The target was a DUF2004 domain-containing protein, possibly a single domain of a longer chain, and the binder was a nanobody. The site spanned a helical face, a strand edge and neighbouring loops. All structures and binding outcomes were computational predictions, not measurements.

Target sequence: MSDHADEVTRREHAARQAIKNGFDMEDEESGVAMFVAFHLEELAPDYWQARTGTPRPDPSAVLDVLELHGHWGEDDEMEYFDFTLPGGVTDYVISVHFDAKGKVAEISMES

Starting nanobody: EVQLVESGGGVVQPGRSLRLSCAASGFTISITSMHWVRQAPGKGLEWIGNIIFRSITNYNPSLKSLVTISRDDSTNTLYLQMNSLRAEDTAIYYCARYVNRPGSGSSRGRLPYWGKGTLVTVSS

In silico complex, binder last:
């Protein structure tokens, strides 16, 4: 069966939803908010123009261009799902940690 | 294209301090994870430490009291300050851009980048 592939797909979707649902730029200690604020500050307007259609995107638009970098760890490599910006422009990721029950437990900015 | 060029190596007396530089081009150093690694003659690679976003540094515990990593974003340059040098610190010192996070996909195409290294010889 492809139960593993189905579960990877489910977890990717759950991770993306958790990133969006937990996003609050006023929560400066949030890993998602740190990732968004840092990259809006550090990446050039031309990068954003090419990826979002505007040189100064709304913070939420940054989340819409995230790509899955990979997944790894325990639980058959499904413990962590890492997301980053396209184009190889950053070494940092938003990392979503899943607990043993397959639920999102934590979101952090990592390298 | 990405280039890393180390400098500042040479012959120094034991007990002295030395600052190594790594000039980076082809990318913005502030949004990357940068490392210092060394290799003593006949030995394997030894990780010294790294610097990440907001200048957060992590060090090999055995070297933590002897080294400091910093960077200057305006010149795109990484630094390694070494104090109280000993003969055992004789090595080729490399700067590198890489991440240690495992991943499920190889399609990322992000290979580590290394400089050619700079030789530090600690000798009386």

With each chain numbered sequentially, the target's helical face included Met34, Phe35, Phe38, His39, Glu41 and Glu42. Its strands contributed His69 through Trp72 and Asp82, and its loops included Leu43, Val89 through Val93 and Met109 through Ser111. The starting nanobody placed CDR1 and CDR2 around target Phe38 and Tyr92, while CDR3 stretched from target Asp91 to His71. Each mutant was made from, and compared with, the best design so far, called the parent.

## Mutant 1: position 31

Ile31→Phe in CDR1 outperformed the starting design in silico by a wide margin. Isoleucine had touched target Phe38 and Glu42; the ring also reached His39, Leu43 and Thr90, while the backbone hydrogen bond to Asp91 survived. The nanobody shifted and lost hydrogen bonds from its Ser30, Ser33 and Arg101, but filling this pocket apparently mattered more. The mutant became the parent.

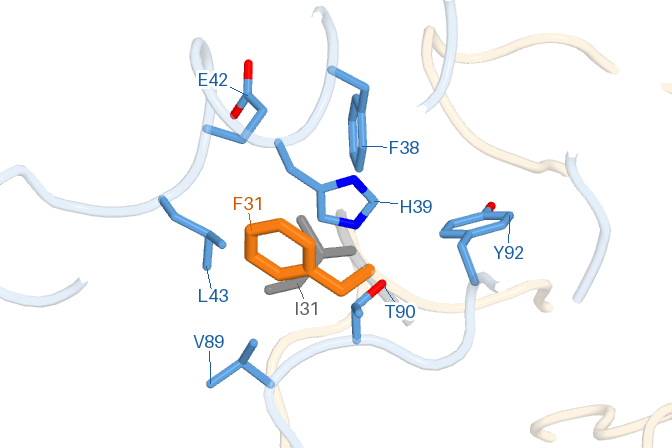
Ile31→Phe is shown with the old side chain gray, the new one orange and target residues, including Phe38, His39 and Leu43, blue. Only one of the repeated predictions is pictured each time, with dashes for its possible hydrogen bonds; the text counts only contacts that most of the models share.

## Mutant 2: positions 32 and 53

Thr32→Leu in CDR1 and Phe53→Met in CDR2 together underperformed the parent. Leucine kept threonine's contacts with target Asp91 and Tyr92. Methionine still met target Phe38, Tyr92 and Met109 but lost Met34, and the nanobody shifted. Poorer hydrophobic coverage may have outweighed new hydrogen bonds from binder Ser30 and Ser33, although neither substitution was tested alone.

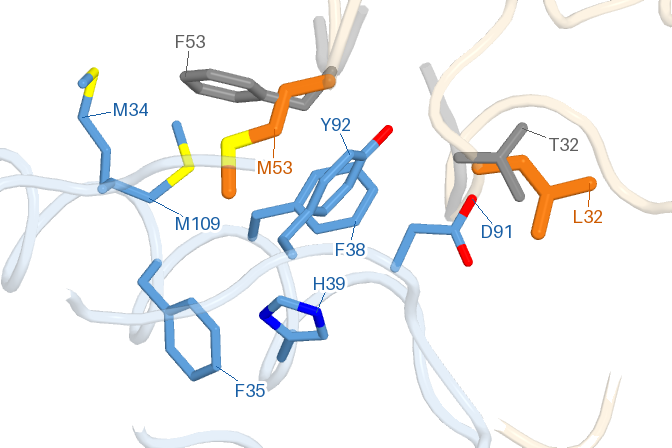
Thr32→Leu and Phe53→Met appear with target Met34, Phe38, Asp91 and Tyr92.

## Mutant 3: positions 30 and 53

Pairing Ser30→Arg in CDR1 with Phe53→Leu gave about the same result as the parent, which was retained. Serine had only grazed the target, whereas arginine formed a salt bridge with its Glu42. Leucine preserved the ring's contacts with target Met34, Phe38, Tyr92 and Met109, suggesting that an aliphatic side chain could also cover this patch.

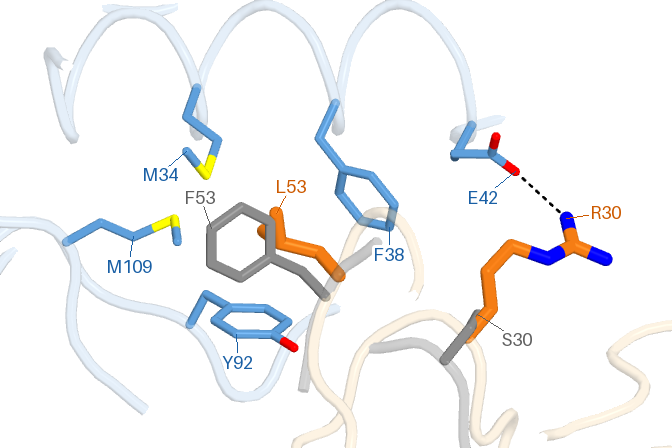
Ser30→Arg and Phe53→Leu are drawn with target Met34, Phe38, Glu42 and Tyr92.

## Mutant 4: positions 32 and 103

With Thr32→Trp in CDR1 and Gly103→Asn in CDR3, the nanobody underperformed severely in silico. Threonine had rested against target Asp91, and glycine had made no lasting contact. The mutant could not be placed reliably, so its contacts were unknown. Crowding by tryptophan and the loss of glycine's backbone freedom were both plausible causes.

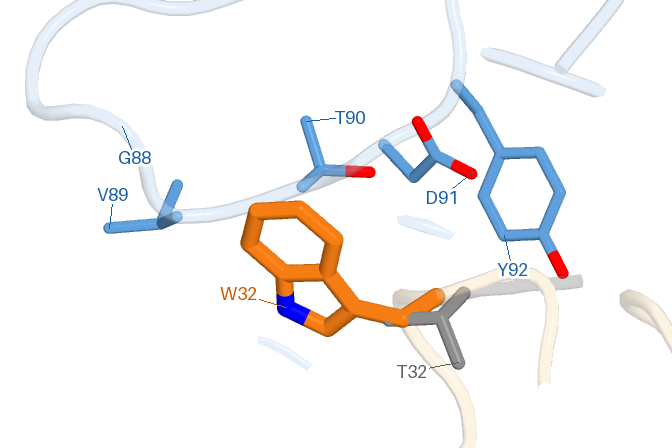
Thr32→Trp is shown beside the target loop from Gly88 to Tyr92.

## Mutant 5: positions 31 and 107

Phe31→Tyr, combined with Ser107→Phe in CDR3, greatly underperformed the parent. Again the binding geometry was too uncertain to interpret. In the parent, Phe31 had filled the pocket by target Phe38 and Leu43, while binder Ser107 had no consistent partner. Burying tyrosine's hydroxyl could have been costly, but so could adding a bulky ring to CDR3.

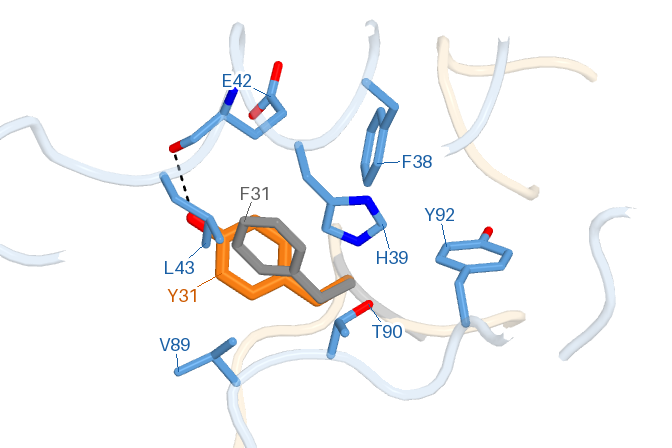
Phe31→Tyr appears among target Phe38, His39, Leu43 and Thr90.

## Mutant 6: positions 32 and 112

Thr32→Ser and the CDR3 substitution Pro112→Glu outperformed the parent in silico, and both were carried forward. Serine kept threonine's contacts and added a hydrogen bond to target Asp91, perhaps because its hydroxyl could turn more freely without the neighbouring methyl group. Backbone hydrogen bonds also appeared from binder Ser30 to target Tyr92 and from binder Asn100 to target His69. Position 112 made no stable contact before or after, though an indirect contribution remained possible.

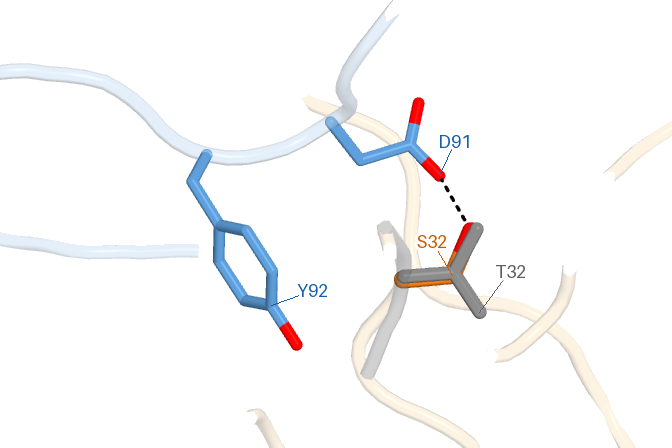
Thr32→Ser is drawn beside target Asp91 and Tyr92.

## Mutant 7: positions 31 and 105

The mutant carrying Phe31→Gln and, in CDR3, Gly105→Phe underperformed by a wide margin. Glutamine hydrogen-bonded to target His39 and Thr90 but gave up the ring's contacts with Glu42 and Leu43. Binder position 105 went from glancing contact to a backbone hydrogen bond with target His71. Polar bonds were probably a poor exchange for nonpolar burial in the pocket, although the glycine replacement may have shared the cost.

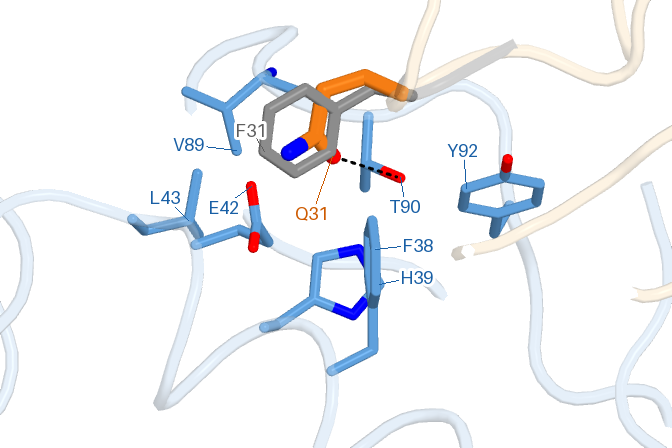
Phe31→Gln is shown with target Phe38, His39, Leu43 and Thr90.

## Mutant 8: position 31

Phe31→Leu alone roughly matched the parent in silico, and phenylalanine stayed. Leucine lost target His39 but kept Phe38, Glu42, Leu43 and Thr90, along with the backbone bond to Asp91. Its isomer isoleucine had fared much worse than phenylalanine in an earlier background, so shape seemed more important than aromaticity. Leucine branches farther from the backbone, which may have helped it reach into the pocket.

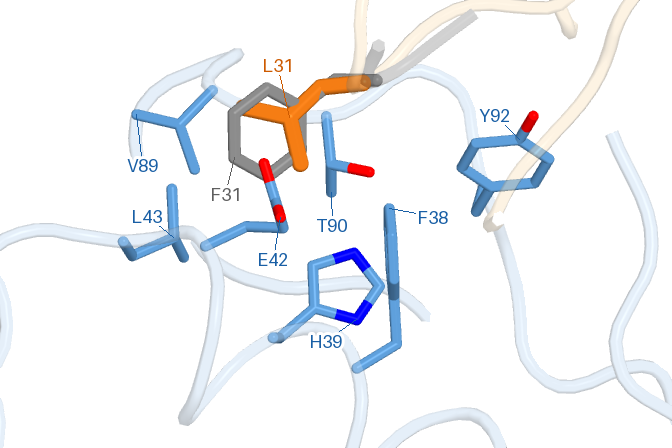
Phe31→Leu appears among target Phe38, Glu42, Leu43 and Thr90.

## Mutant 9: positions 100 and 108

Asn100→Tyr and Arg108→Tyr, both in CDR3, underperformed the parent heavily. Arginine had lain against target Trp72, formed salt bridges with Asp82 and Glu110 and hydrogen-bonded to Ser95; its replacement held none of these. Binder Tyr100 kept the backbone bond to target His69 and reached Asp82 and Glu110, but lost asparagine's bond to Asp91. Removing arginine from this aromatic, acidic surface was a likely cause, though it was not isolated.

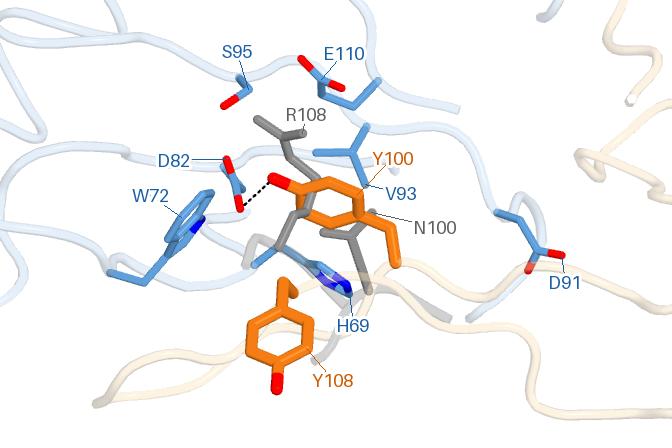
Asn100→Tyr and Arg108→Tyr are drawn with target His69, Trp72, Asp82 and Glu110.

## Mutant 10: positions 29 and 101

Ile29→Leu in CDR1 plus Arg101→Pro in CDR3 outperformed the parent in silico, and this mutant replaced it. Local contacts did not explain the gain: neither old residue had a steady partner in the parent, leucine found none, and proline only brushed target His69. Elsewhere, binder Ser33 reached target Ser111, binder Phe53 reached target Phe35, and binder Arg54 formed a salt bridge with target Glu41. Binder Arg108 lost its bonds to target Asp82 and Ser95. Either substitution may have acted by reshaping a loop.

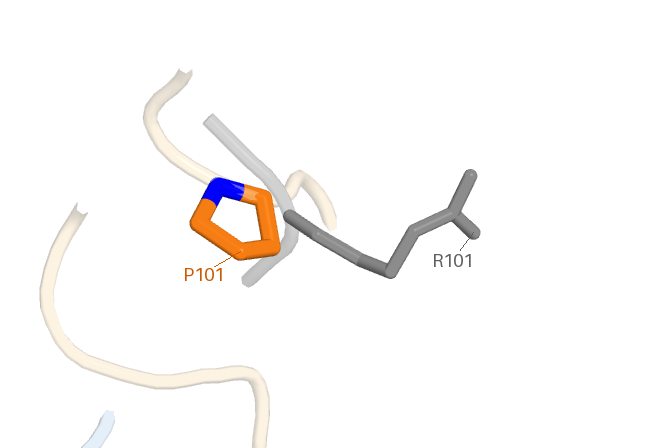
Arg101→Pro is shown with no target residue near enough to be drawn.

## Mutant 11: position 52

The CDR2 substitution Ile52→Tyr underperformed the new parent. Both side chains leaned on target Tyr92, so the larger ring gained no partner. Meanwhile binder Ser33 lost target Ser111, binder Phe53 lost target Phe35, and binder Arg54 lost its salt bridge to target Glu42. The added bulk seemed to unsettle its neighbours.

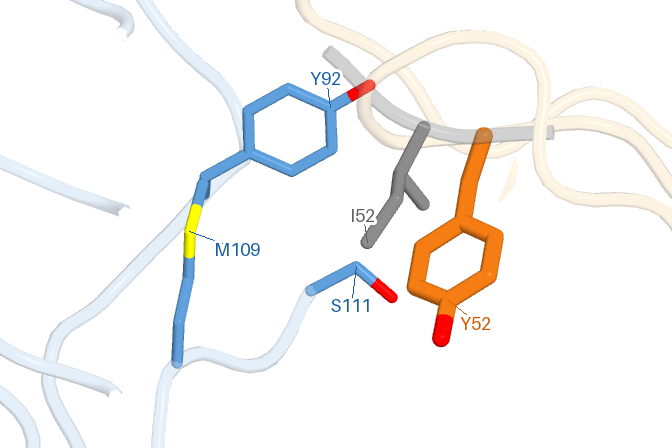
Ile52→Tyr appears with target Tyr92, Met109 and Ser111.

## Mutant 12: position 100

Asn100→Asp came out about level with the parent and was not kept. Aspartate, similar in shape to asparagine, preserved the backbone hydrogen bond to target His69 and the contact with Val93. It also brought a negative charge close to target Asp82, with no evident penalty.

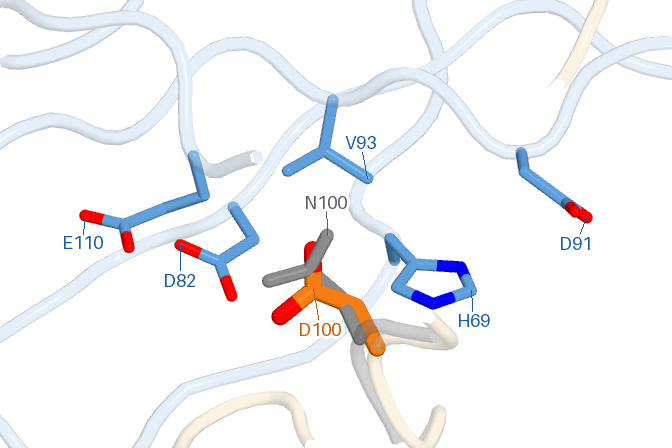
Asn100→Asp is drawn with target His69, Asp82 and Val93.

## Mutant 13: positions 53 and 102

Phe53→Leu with Pro102→Glu in CDR3 performed much like the parent in silico, and neither was adopted. Leucine gave up target Phe35 but again held Met34, Phe38, Tyr92 and Met109. Glutamate touched target His69 as proline had. Covering the core of the hydrophobic patch appeared to be sufficient.

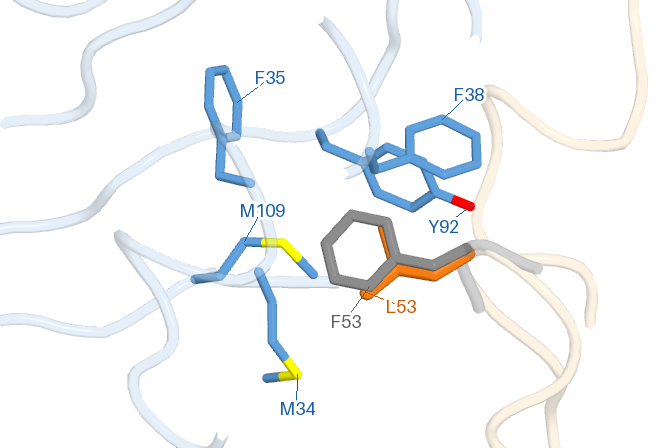
Phe53→Leu is shown among target Met34, Phe35, Phe38, Tyr92 and Met109.

## Mutant 14: positions 106 and 107

The adjacent CDR3 substitutions Ser106→His and Ser107→Lys underperformed the parent. Binder Ser106 had shared a backbone hydrogen bond with target His71, whereas histidine merely skimmed Trp72, as binder position 107 did before and after. Binder Gly103 and Ser104 also lost their bonds to target His71. The larger side chains may have disfavoured the loop shape that fitted this strand edge.

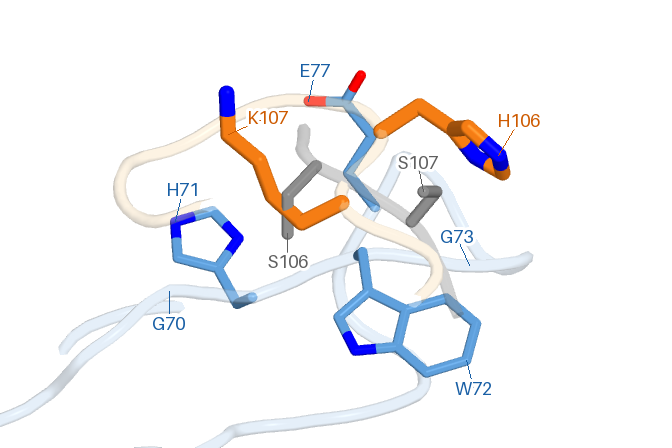
Ser106→His and Ser107→Lys appear near target His71, Trp72 and Glu77.

## Mutant 15: positions 53 and 98

Combining Phe53→Thr with Tyr98→Asn in CDR3 produced a mutant that greatly underperformed in silico. Threonine retained target Phe38, Tyr92 and Met109 but lost Met34 and Phe35, plausibly because it was too short to span the patch. Binder Tyr98 had rested against target Ser111, which asparagine hardly reached. The salt bridge from binder Arg54 to target Glu41 also disappeared. This pair alone could not apportion the loss.

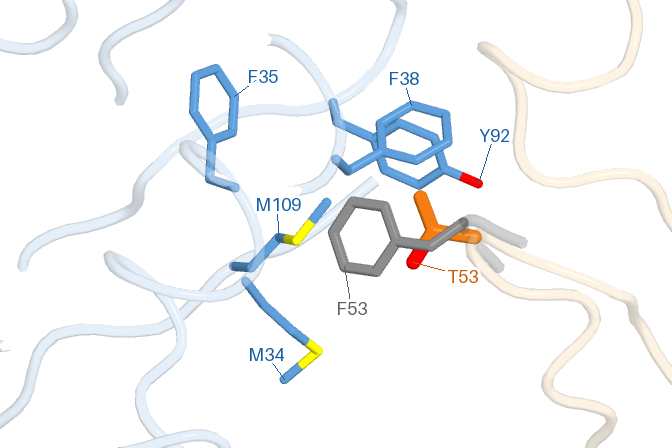
Phe53→Thr is drawn with target Met34, Phe35, Phe38, Tyr92 and Met109.

## Mutant 16: position 98

On its own, Tyr98→Asn underperformed the parent, though less severely than the preceding pair. Asparagine exchanged the ring's packing against target Ser111 for a hydrogen bond to that residue's backbone. Binder Ser104 and Ser106 lost bonds to target His71, and new polar contacts elsewhere did not compensate. The comparison suggested that tyrosine helped support CDR3, and that Phe53→Thr had carried an additional cost.

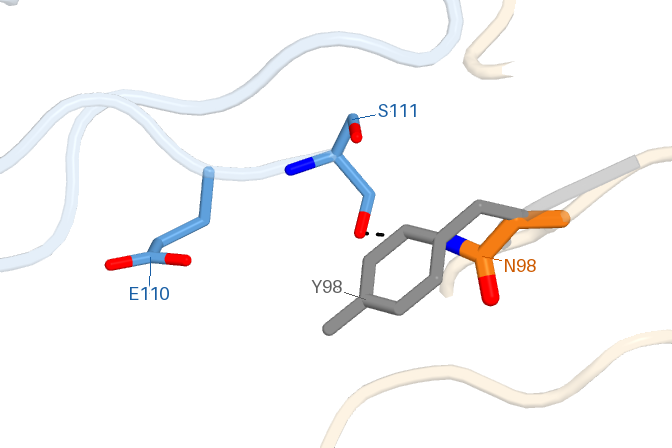
Tyr98→Asn is shown beside target Glu110 and Ser111.

## Mutant 17: positions 31 and 54

Phe31→Val together with Arg54→Phe in CDR2 underperformed in silico. Valine kept target Phe38 and Thr90 but fell short of His39, Glu42 and Leu43. Binder position 54 traded salt bridges with target Glu41 and Glu42 for nonpolar contacts with Met34, Ala37 and Phe38. An underfilled pocket, lost charge pairing or both could have been responsible.

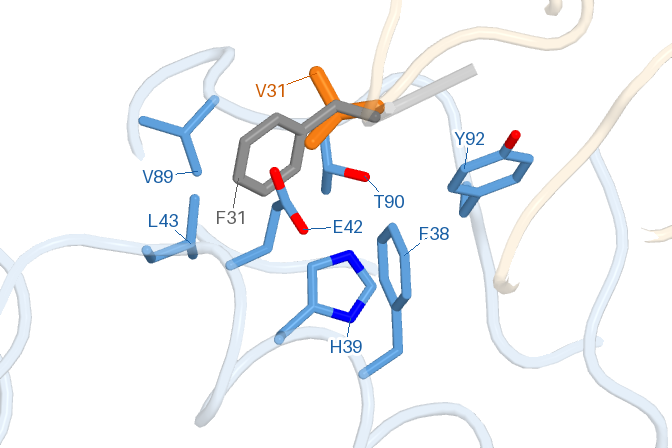
Phe31→Val appears among target Phe38, His39, Leu43 and Thr90.

## Mutant 18: position 107

With only Ser107→Trp, the nanobody underperformed its parent. Like serine, tryptophan made just marginal contact with target Trp72. Binder Ser104 and Ser106 lost their hydrogen bonds to target His71, while new ones formed to target Glu77 and Glu110. Bulk in this stretch again seemed to disturb the fit along the strand.

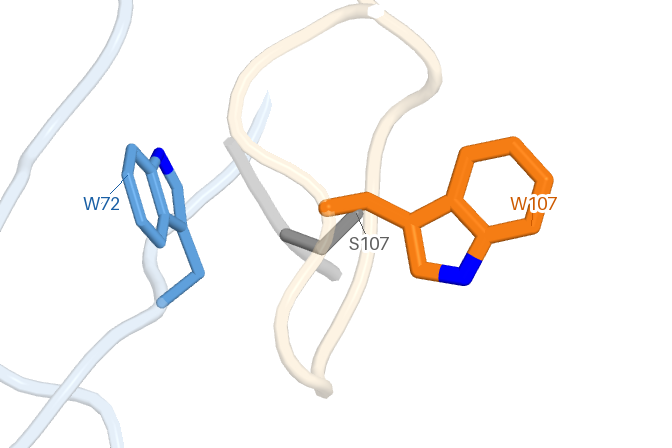
Ser107→Trp is drawn with target Trp72.

## Mutant 19: position 102

Pro102→Arg was about on a par with the parent in silico and was not carried forward. Arginine kept proline's contact with target His69, although binder Ser104 lost a hydrogen bond to target His71. Glutamate had also been tolerated here in a paired mutant, so the position appeared fairly indifferent to charge.

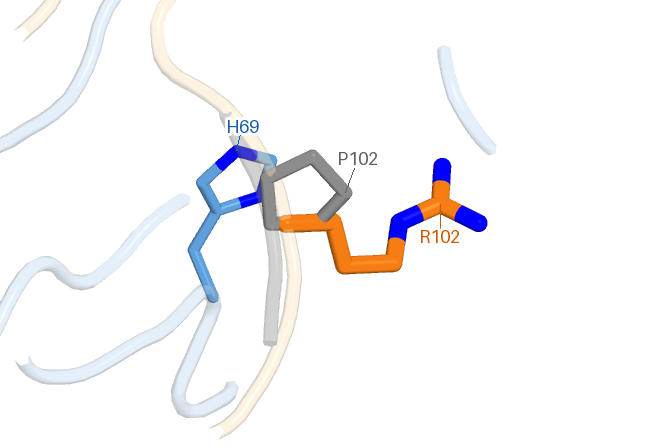
Pro102→Arg is shown beside target His69.

## The best design and the target's preferences

Mutant 10 was the best overall, carrying Ile29→Leu, Ile31→Phe, Thr32→Ser, Arg101→Pro and Pro112→Glu. It far outperformed the starting nanobody in silico, and its interface was predicted with confidence. Only Ile31→Phe was shown to help by itself; the others arrived in pairs.

Final nanobody: EVQLVESGGGVVQPGRSLRLSCAASGFTLSFSSMHWVRQAPGKGLEWIGNIIFRSITNYNPSLKSLVTISRDDSTNTLYLQMNSLRAEDTAIYYCARYVNPPGSGSSRGRLEYWGKGTLVTVSS

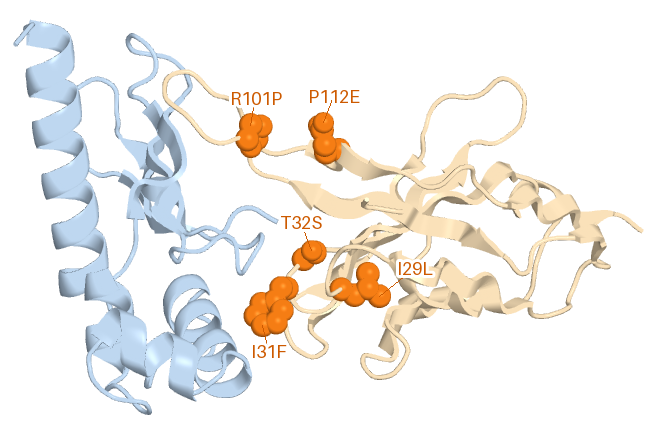
The whole final complex is shown with the target pale blue, the binder pale orange and side chains that differ from the start as orange spheres.

The predictions favoured hydrophobic anchors at binder positions 31 and 53, with phenylalanine or leucine at each. Position 31 did best when it reached target Leu43 as well as Phe38, and position 53 when it spanned target Met34, Phe38, Tyr92 and Met109. Designs with polar or beta-branched residues at either anchor fared worse, as did those with Tyr31 or Met53, although most carried a second substitution.

Around these anchors, the favoured design met target Asp91 with a small hydroxyl at binder position 32 and a salt bridge from binder Arg97. It set Arg54 against target Glu41 and Glu42, a compact Ile52 against target Tyr92, Tyr98 against target Ser111, and Arg108 against target Trp72. Glycines and serines at binder positions 103 to 106 hydrogen-bonded along the target strand at His69 and His71, largely through their backbones.

The predictions left room for variation at binder position 102 and for aspartate at 100. They argued against tyrosine at 52, asparagine at 98 and tryptophan at 107 and, less directly, against bulk at 32 or elsewhere in the glycine- and serine-rich stretch of CDR3. Overall, they favoured keeping the hydrophobic sites filled and the strand edge paired over trading either for extra polar contacts.